Scientist: Which surface does this minibinder cover? The target is large ribosomal subunit protein uL13 from the Patescibacteria group.

The target sequence is: MSKRKTVVFDATGEKPGRLATKIATVLMGKHKATYEPHVDGGDKVVVENSAGIVLTGKKIDQKLFRHHSMHPGGLKEIPLKKVLKENPEEVVRHAVIKMLPKNKLRAGRLNRLTFKTK

The 94-residue starting binder is: PFYGSEEYRILLRRLVILAKFLGEDARYLMRRALERVKNGEDVEKVASNKFSIMVLMAHEDDPEFAKRNGIDMMYREKYVKVLARVIEEALRQQ

Here is the predicted structure of the unmutated complex.
Amino acid sequence: MSKRKTVVFDATGEKPGRLATKIATVLMGKHKATYEPHVDGGDKVVVENSAGIVLTGKKIDQKLFRHHSMHPGGLKEIPLKKVLKENPEEVVRHAVIKMLPKNKLRAGRLNRLTFKTK
Amino acid sequence: PFYGSEEYRILLRRLVILAKFLGEDARYLMRRALERVKNGEDVEKVASNKFSIMVLMAHEDDPEFAKRNGIDMMYREKYVKVLARVIEEALRQQ
Repeated sequence: MSKRKTVVFDATGEKPGRLATKIATVLMGKHKATYEPHVDGGDKVVVENSAGIVLTGKKIDQKLFRHHSMHPGGLKEIPLKKVLKENPEEVVRHAVIKMLPKNKLRAGRLNRLTFKTK
Repeated sequence: PFYGSEEYRILLRRLVILAKFLGEDARYLMRRALERVKNGEDVEKVASNKFSIMVLMAHEDDPEFAKRNGIDMMYREKYVKVLARVIEEALRQQ
């Protein structure tokens, strides 16, 4: 029926949530008139320039990227701006996975999301 | 050396726990990882990609999963080395 295309997004100047919404729509195939919820008809996505992701307003100081710390006292959280500096791809991937349905198609959709340094 | 160490064995066991939690999704992702490395991609780059996907999927399914199982992303680089070794070993057996 439909063949998977490759859709390229330039992350420069994009907010993580807005970009992730666009990516998830393409990965699910919701951009196609033939979309069906349980059919894996989405496209491949390549994200370029993930280091260009921007945060605006209060979210810079309030967003935390959760990770498990080795220190006693439990979970330690890193400001999102530090994660963006070190691993901008992970910020995008994290935002996208939150928007995908938790079904059999999720792993395949995430597998079709790739990142390019240029 | 790291690959014969107690630390290596502990990290490997945690990766097995992660894979069992994800079930068929982890098997799918690892099949794709084997294909990419067989086709010439760098094994640590591929392992890094699959580790990230699996950890994030587990977190979205159970936000306390990593804490409960002692998986700390500060040691991401070591987990990637362990997973890369698993991929290499699997390819050697084919």

Colleague: It covers a largely helical surface where hydrophobic side chains lie among lysines and arginines. The binder's helix 2 meets target Ala107 and Asn111, while its helix 3 crosses target Arg93, Ile97, Arg106 and Leu110. All structures and binding effects here are predictions, not experimental results.

Scientist: How does the candidate with R32S and D61Y fare?

Colleague: It scores below the start. Binder Arg32 in helix 2 originally rests against target Asn111, and Asp61 in helix 3 forms a salt bridge with target Arg106. Tyrosine cannot keep that charge pairing, but the candidate has no reliable pose, and neither mutation is isolated.

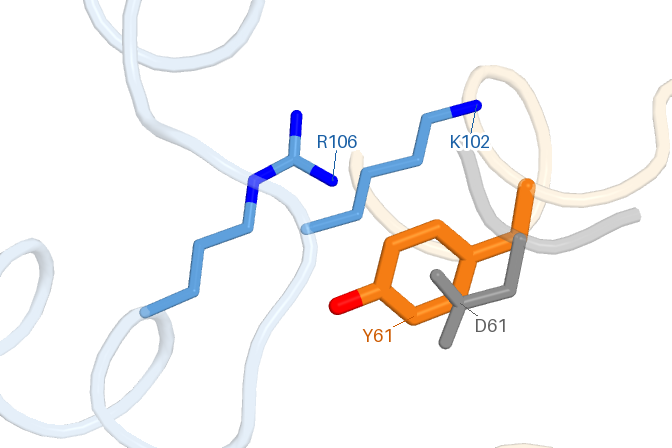
D61Y near target Lys102 and Arg106, with the old side chain gray, the new one orange and target residues blue. In every panel, a dashed line is a polar contact in that particular model; the text counts only contacts that most of the models share.

Scientist: What about L29A, in helix 2?

Colleague: That is expected to hurt badly. Binder Leu29 only grazes target Ala107 and Asn111, so its contacts hardly explain why the alanine version cannot be placed with confidence. Perhaps leucine's bulk supports the binder's own fold.

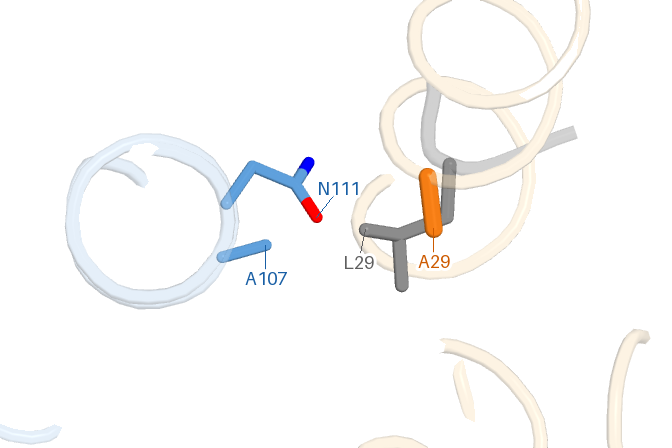
L29A beside target Ala107 and Asn111.

Scientist: And R32D alone?

Colleague: It scores far above the start and becomes the working design. Where arginine leaned on target Asn111, binder Asp32 makes a hydrogen bond. Binder Tyr28 and Arg36 also gain hydrogen bonds to that asparagine. A short, acidic side chain plausibly suits this basic surface better than a long, positive one.

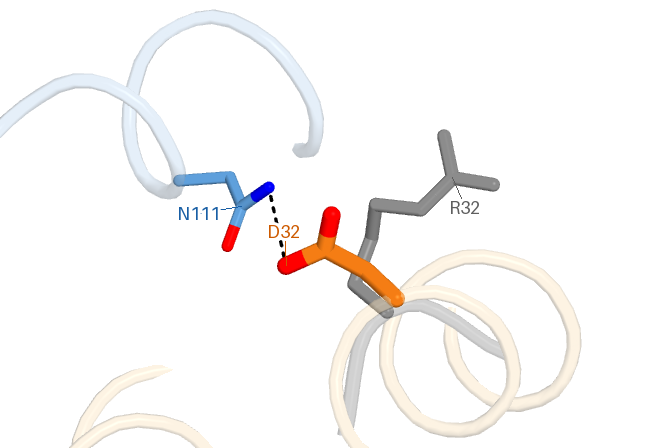
R32D with target Asn111.

Scientist: Suppose R36K and M57R are added.

Colleague: The candidate falls far below the working design. Binder Arg36, in helix 2, was hydrogen bonded to target Asn111, and Met57, in helix 3, lay against target Ile97, Arg106, Ala107 and Leu110. No dependable pose emerges afterward. Burying a positive charge there could be costly, though the two effects cannot be separated.

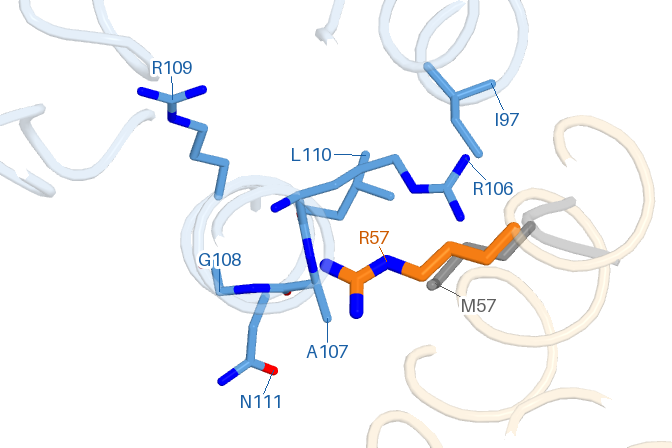
M57R laid onto the earlier pose, among target Ile97, Arg106, Ala107 and Leu110.

Scientist: What do H59Q and E60Y do in helix 3?

Colleague: Together they are expected to hurt greatly. Binder His59 had no stable contact, and glutamine merely brushes target Arg66. Binder Tyr60 still touches target Ile97 and Lys98, but lacks glutamate's salt bridge to Lys98 and its backbone hydrogen bond to target Lys102. The binder shifts, and its Arg76 loses a salt bridge to target Glu90. Lost charge pairing is a likely contributor.

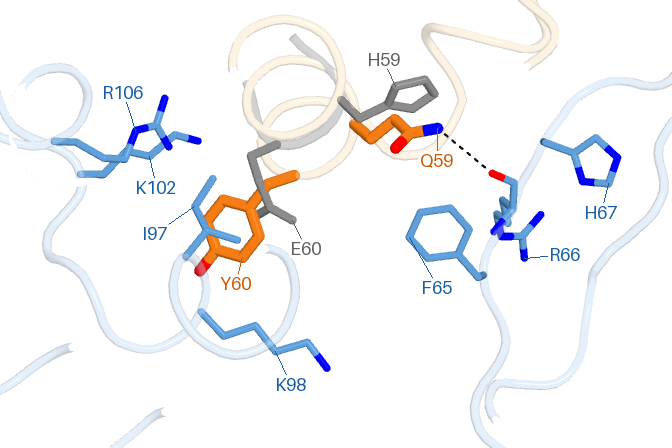
E60Y and H59Q with target Arg66, Ile97, Lys98 and Lys102.

Scientist: How about H59Y with K67L?

Colleague: That scores about level with the working design, and neither mutation is kept. Binder Tyr59, like histidine, finds no steady partner. Position 67, in helix 4, trades a glancing contact with target Leu75 for one with target His67.

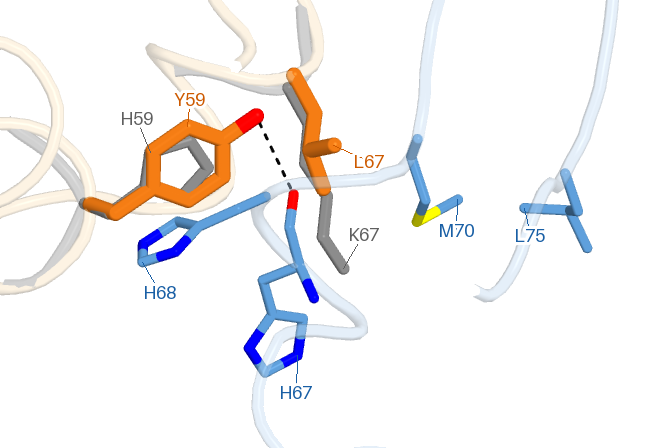
K67L and H59Y near target His67, His68, Met70 and Leu75.

Scientist: And H59R with D72H?

Colleague: This pair scores far below the working design. Binder Arg59 just reaches target Phe65, while loop position 72 goes from skimming target His68 to resting on target His67. These contacts do not explain the drop, although both mutations make the binder more positive against an already basic target.

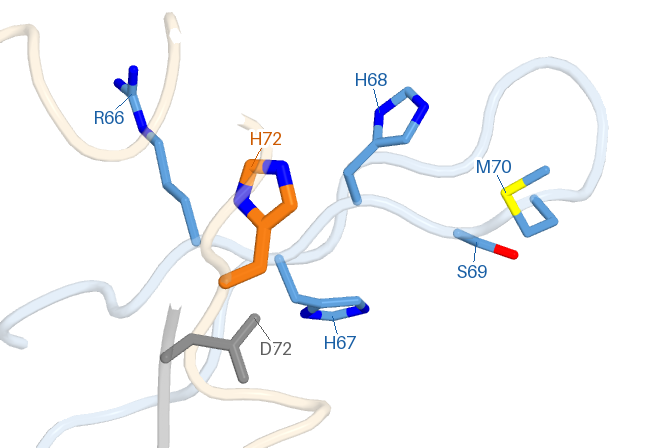
D72H beside target Arg66, His67 and His68.

Scientist: What happens with R36T and N49I?

Colleague: They are expected to hurt a great deal. Binder Thr36 loses arginine's hydrogen bonds to target Asn111, and binder Tyr28 loses its own as the pose moves. In helix 3, Ile49 retains only a faint touch on target Arg93. Binder Asp25 gains a salt bridge to target Arg106, and Val55 and His59 meet target Leu80, apparently without compensating.

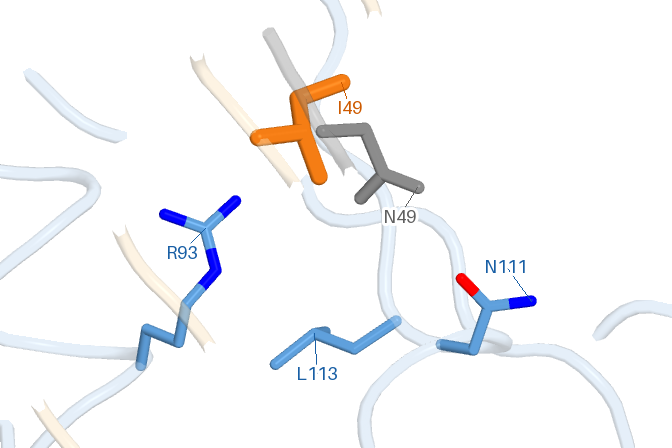
N49I with target Arg93, Asn111 and Leu113.

Scientist: Where does the candidate with Y28V and M74S land?

Colleague: It scores above the working design, so both mutations carry forward. Binder Tyr28 spanned target Ala107, Gly108 and Asn111; the smaller valine sits on Ala107 and hydrogen bonds to Asn111 through its backbone. The binder resettles, pairing its Asp25 with target Arg106. Binder Asp32 now simply rests on target Asn111, and Arg36 loses its hold there. Loop position 74 has no steady contact before or after, but the credit still belongs to the pair.

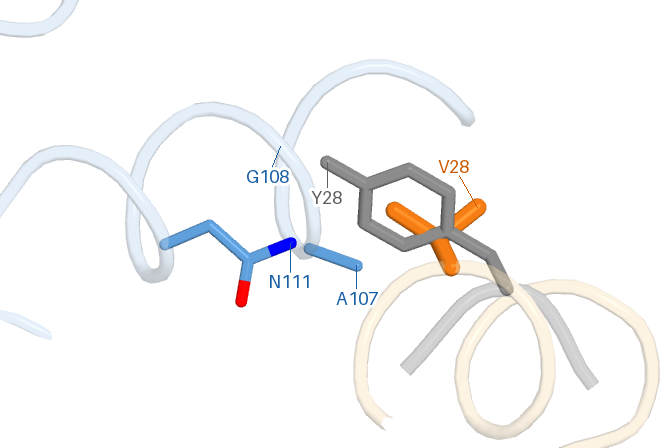
Y28V against target Ala107, Gly108 and Asn111.

Scientist: What of L29N with H59I?

Colleague: They score below the new working design. Binder position 29 exchanges packing on target Ala107 for a hydrogen bond to target Asn111, and Ile59 gains contact with target Leu80. However, the pose changes and binder Val28 loses its backbone hydrogen bond. As with alanine, removing Leu29's hydrophobic bulk may be the cost.

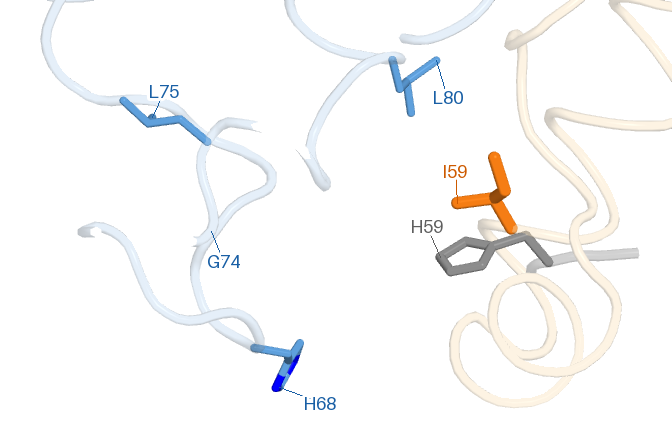
H59I near target His68, Leu75 and Leu80.

Scientist: And V28F with N49L?

Colleague: The combination is expected to hurt severely. Binder Phe28 spreads over target Ala107, Gly108 and Asn111, much as tyrosine did, while position 49 still only grazes target Arg93. In the altered pose, binder Asp32 regains its hydrogen bond, but Asp25 loses its salt bridge to target Arg106. A large ring may favor a poorer seating, though N49L could contribute.

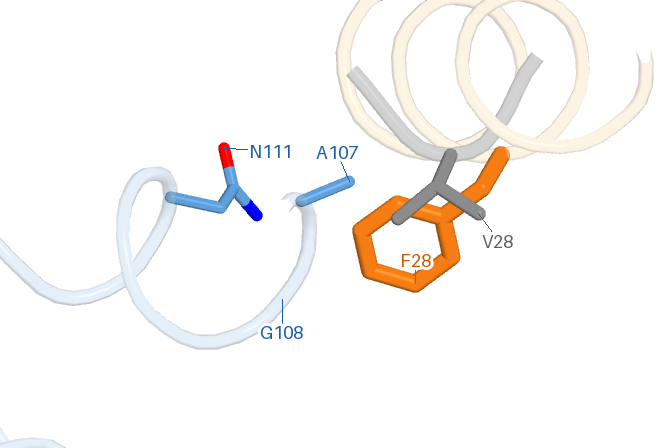
V28F beside target Ala107, Gly108 and Asn111.

Scientist: How do M57Y and D61Q compare?

Colleague: They score far below the working design. Binder Met57 was nestled against target Arg106 and Leu110, with Asp61 pairing with that arginine. The candidate has no trustworthy pose, so crowding by tyrosine and loss of the negative charge are only possible explanations.

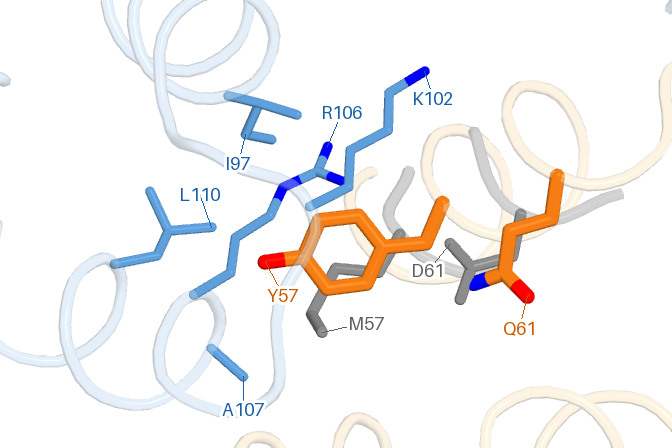
M57Y and D61Q with target Ile97, Lys102, Arg106 and Leu110.

Scientist: What if M57Y comes with E64Y instead?

Colleague: That also scores far below, again without a reliable placement. Binder Glu64, in helix 4, had no steady contact to lose. Suspicion therefore falls on replacing flexible Met57 with a rigid ring, although M57Y never appears alone.

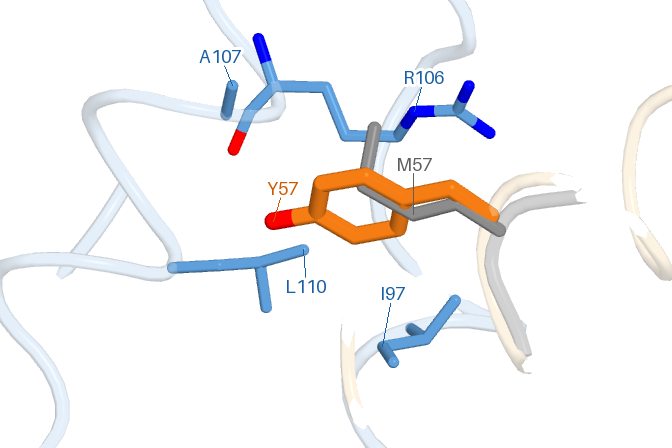
M57Y laid onto the earlier pose, beside target Ile97, Arg106, Ala107 and Leu110.

Scientist: What does D32T do by itself?

Colleague: It is expected to hurt sharply. Binder Thr32 keeps aspartate's packing on target Asn111 and even adds a hydrogen bond as the pose shifts, so the contacts do not account for the result. Aspartate's charge may matter more than that bond.

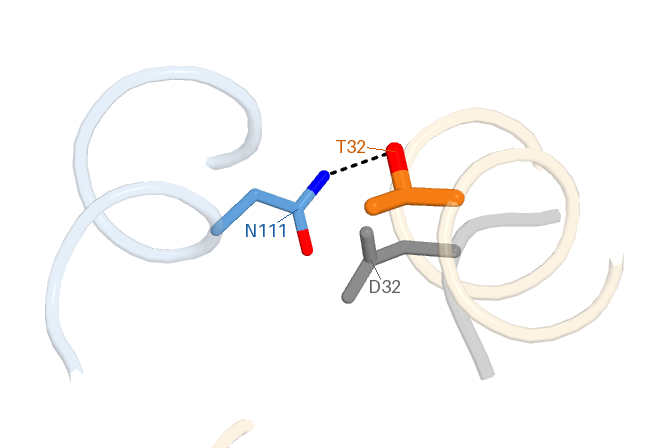
D32T next to target Asn111.

Scientist: And R36K together with D61E?

Colleague: These are expected to help, and both enter the working design. Binder Lys36 hydrogen bonds to the backbone of target Asn111, where arginine had lost steady contact. The longer Glu61 pairs with target Lys102 instead of Arg106. As the binder moves, its Asn49 hydrogen bonds to target Arg93, and its Val55 and His59 meet target Leu80 and Leu84, respectively. Binder Met57 leaves target Arg106, and Glu60 loses its backbone bond to target Lys102. Both mutations preserve charge while changing reach, and neither can be credited alone.

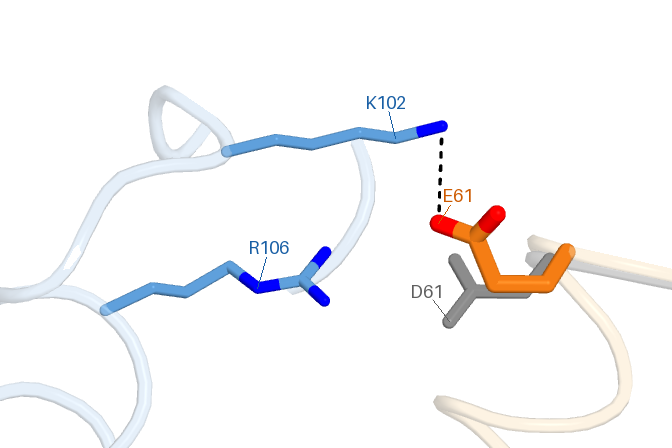
D61E with target Lys102 and Arg106, the old binder laid onto the new pose.

Scientist: How does D32T fare alongside L56T?

Colleague: The candidate scores far below the working design. Binder Asp32 rested on target Asn111, and Leu56, in helix 3, fitted among target Leu84, Arg93, His94 and Ile97. The new arrangement is too uncertain to describe. Small, polar threonine probably fills leucine's space poorly, but D32T alone already carried a large penalty.

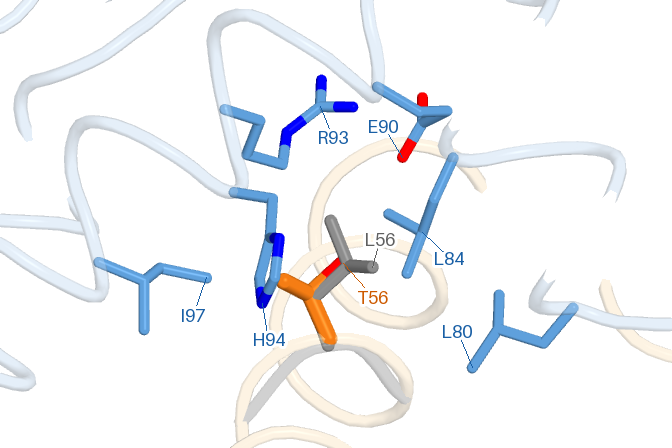
L56T laid onto the earlier pose, among target Leu84, Arg93, His94 and Ile97.

Scientist: What about I53V, in helix 3?

Colleague: It is expected to make little difference, and isoleucine stays. Both side chains contact target Leu110, suggesting that this binder position tolerates a slightly smaller hydrophobic residue.

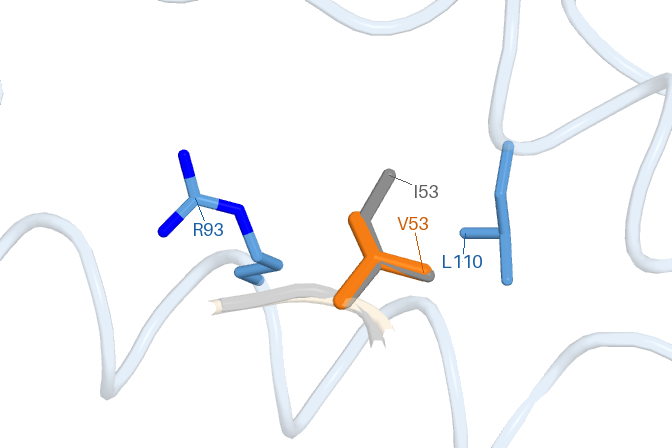
I53V near target Arg93 and Leu110.

Scientist: And V55S with E60R?

Colleague: They score far below the working design. Binder Ser55 gives up valine's contact with target Leu80. Binder Glu60 was hydrogen bonded to target His94; arginine instead bonds to the backbone of target Ile97 and Leu100, bringing positive charge close to target Lys102 and Arg106. The shifted binder gains contacts with Arg106, but its Leu56, Met57 and His59 lose packing on target leucines. Repulsion and reduced hydrophobic contact may both contribute.

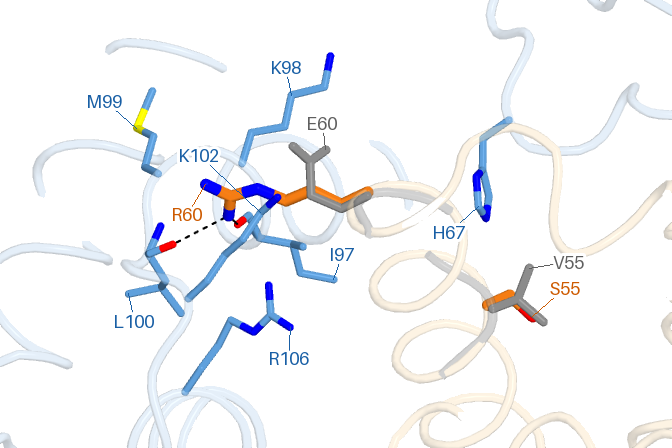
E60R and V55S with target Ile97, Leu100, Lys102 and Arg106, the old binder laid onto the new pose.

Scientist: Which design is best overall?

Colleague: The one carrying Y28V, R32D, R36K, D61E and M74S. It scores far above the start, with a confidently predicted interface.

Its sequence is: PFYGSEEYRILLRRLVILAKFLGEDARVLMRDALEKVKNGEDVEKVASNKFSIMVLMAHEEDPEFAKRNGIDMSYREKYVKVLARVIEEALRQQ

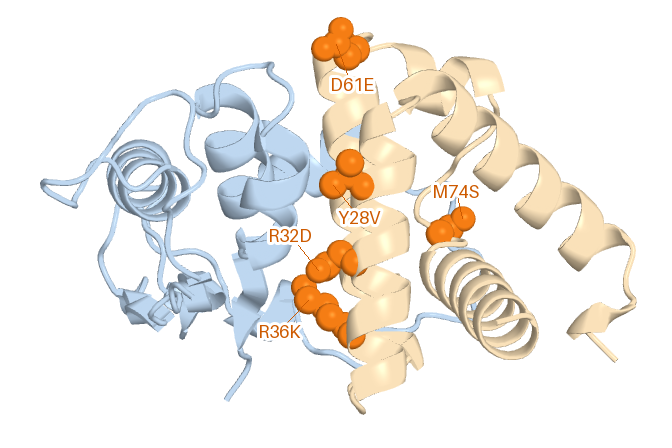
The whole final complex, with the target pale blue, the binder pale orange and side chains that differ from the start as orange spheres.

Scientist: So what does this target want from a binder?

Colleague: The predictions favor a hydrophobic center with acidic edges. On binder helix 3, that means isoleucine or valine at 53, plus Val55, Leu56 and Met57, covering target Leu80, Leu84, Ile97 and Leu110. Beside them, binder Glu60 meets target His94 and Lys98, and binder Glu61 pairs with target Lys102.

On helix 2, they favor binder Asp25 facing target Arg106, compact Val28 and bulkier Leu29 against target Ala107, and Asp32 and Lys36 at target Asn111. The case is clearest for Asp32 and Leu29, which single mutations isolate.

They disfavor shrinking binder Leu29 or replacing Asp32 and, from paired mutations, an aromatic ring at 28, arginine or tyrosine at 57, small polar residues at 55 or 56, and removing the acids at 60 and 61. An extra hydrogen bond is not enough by itself to improve predicted binding.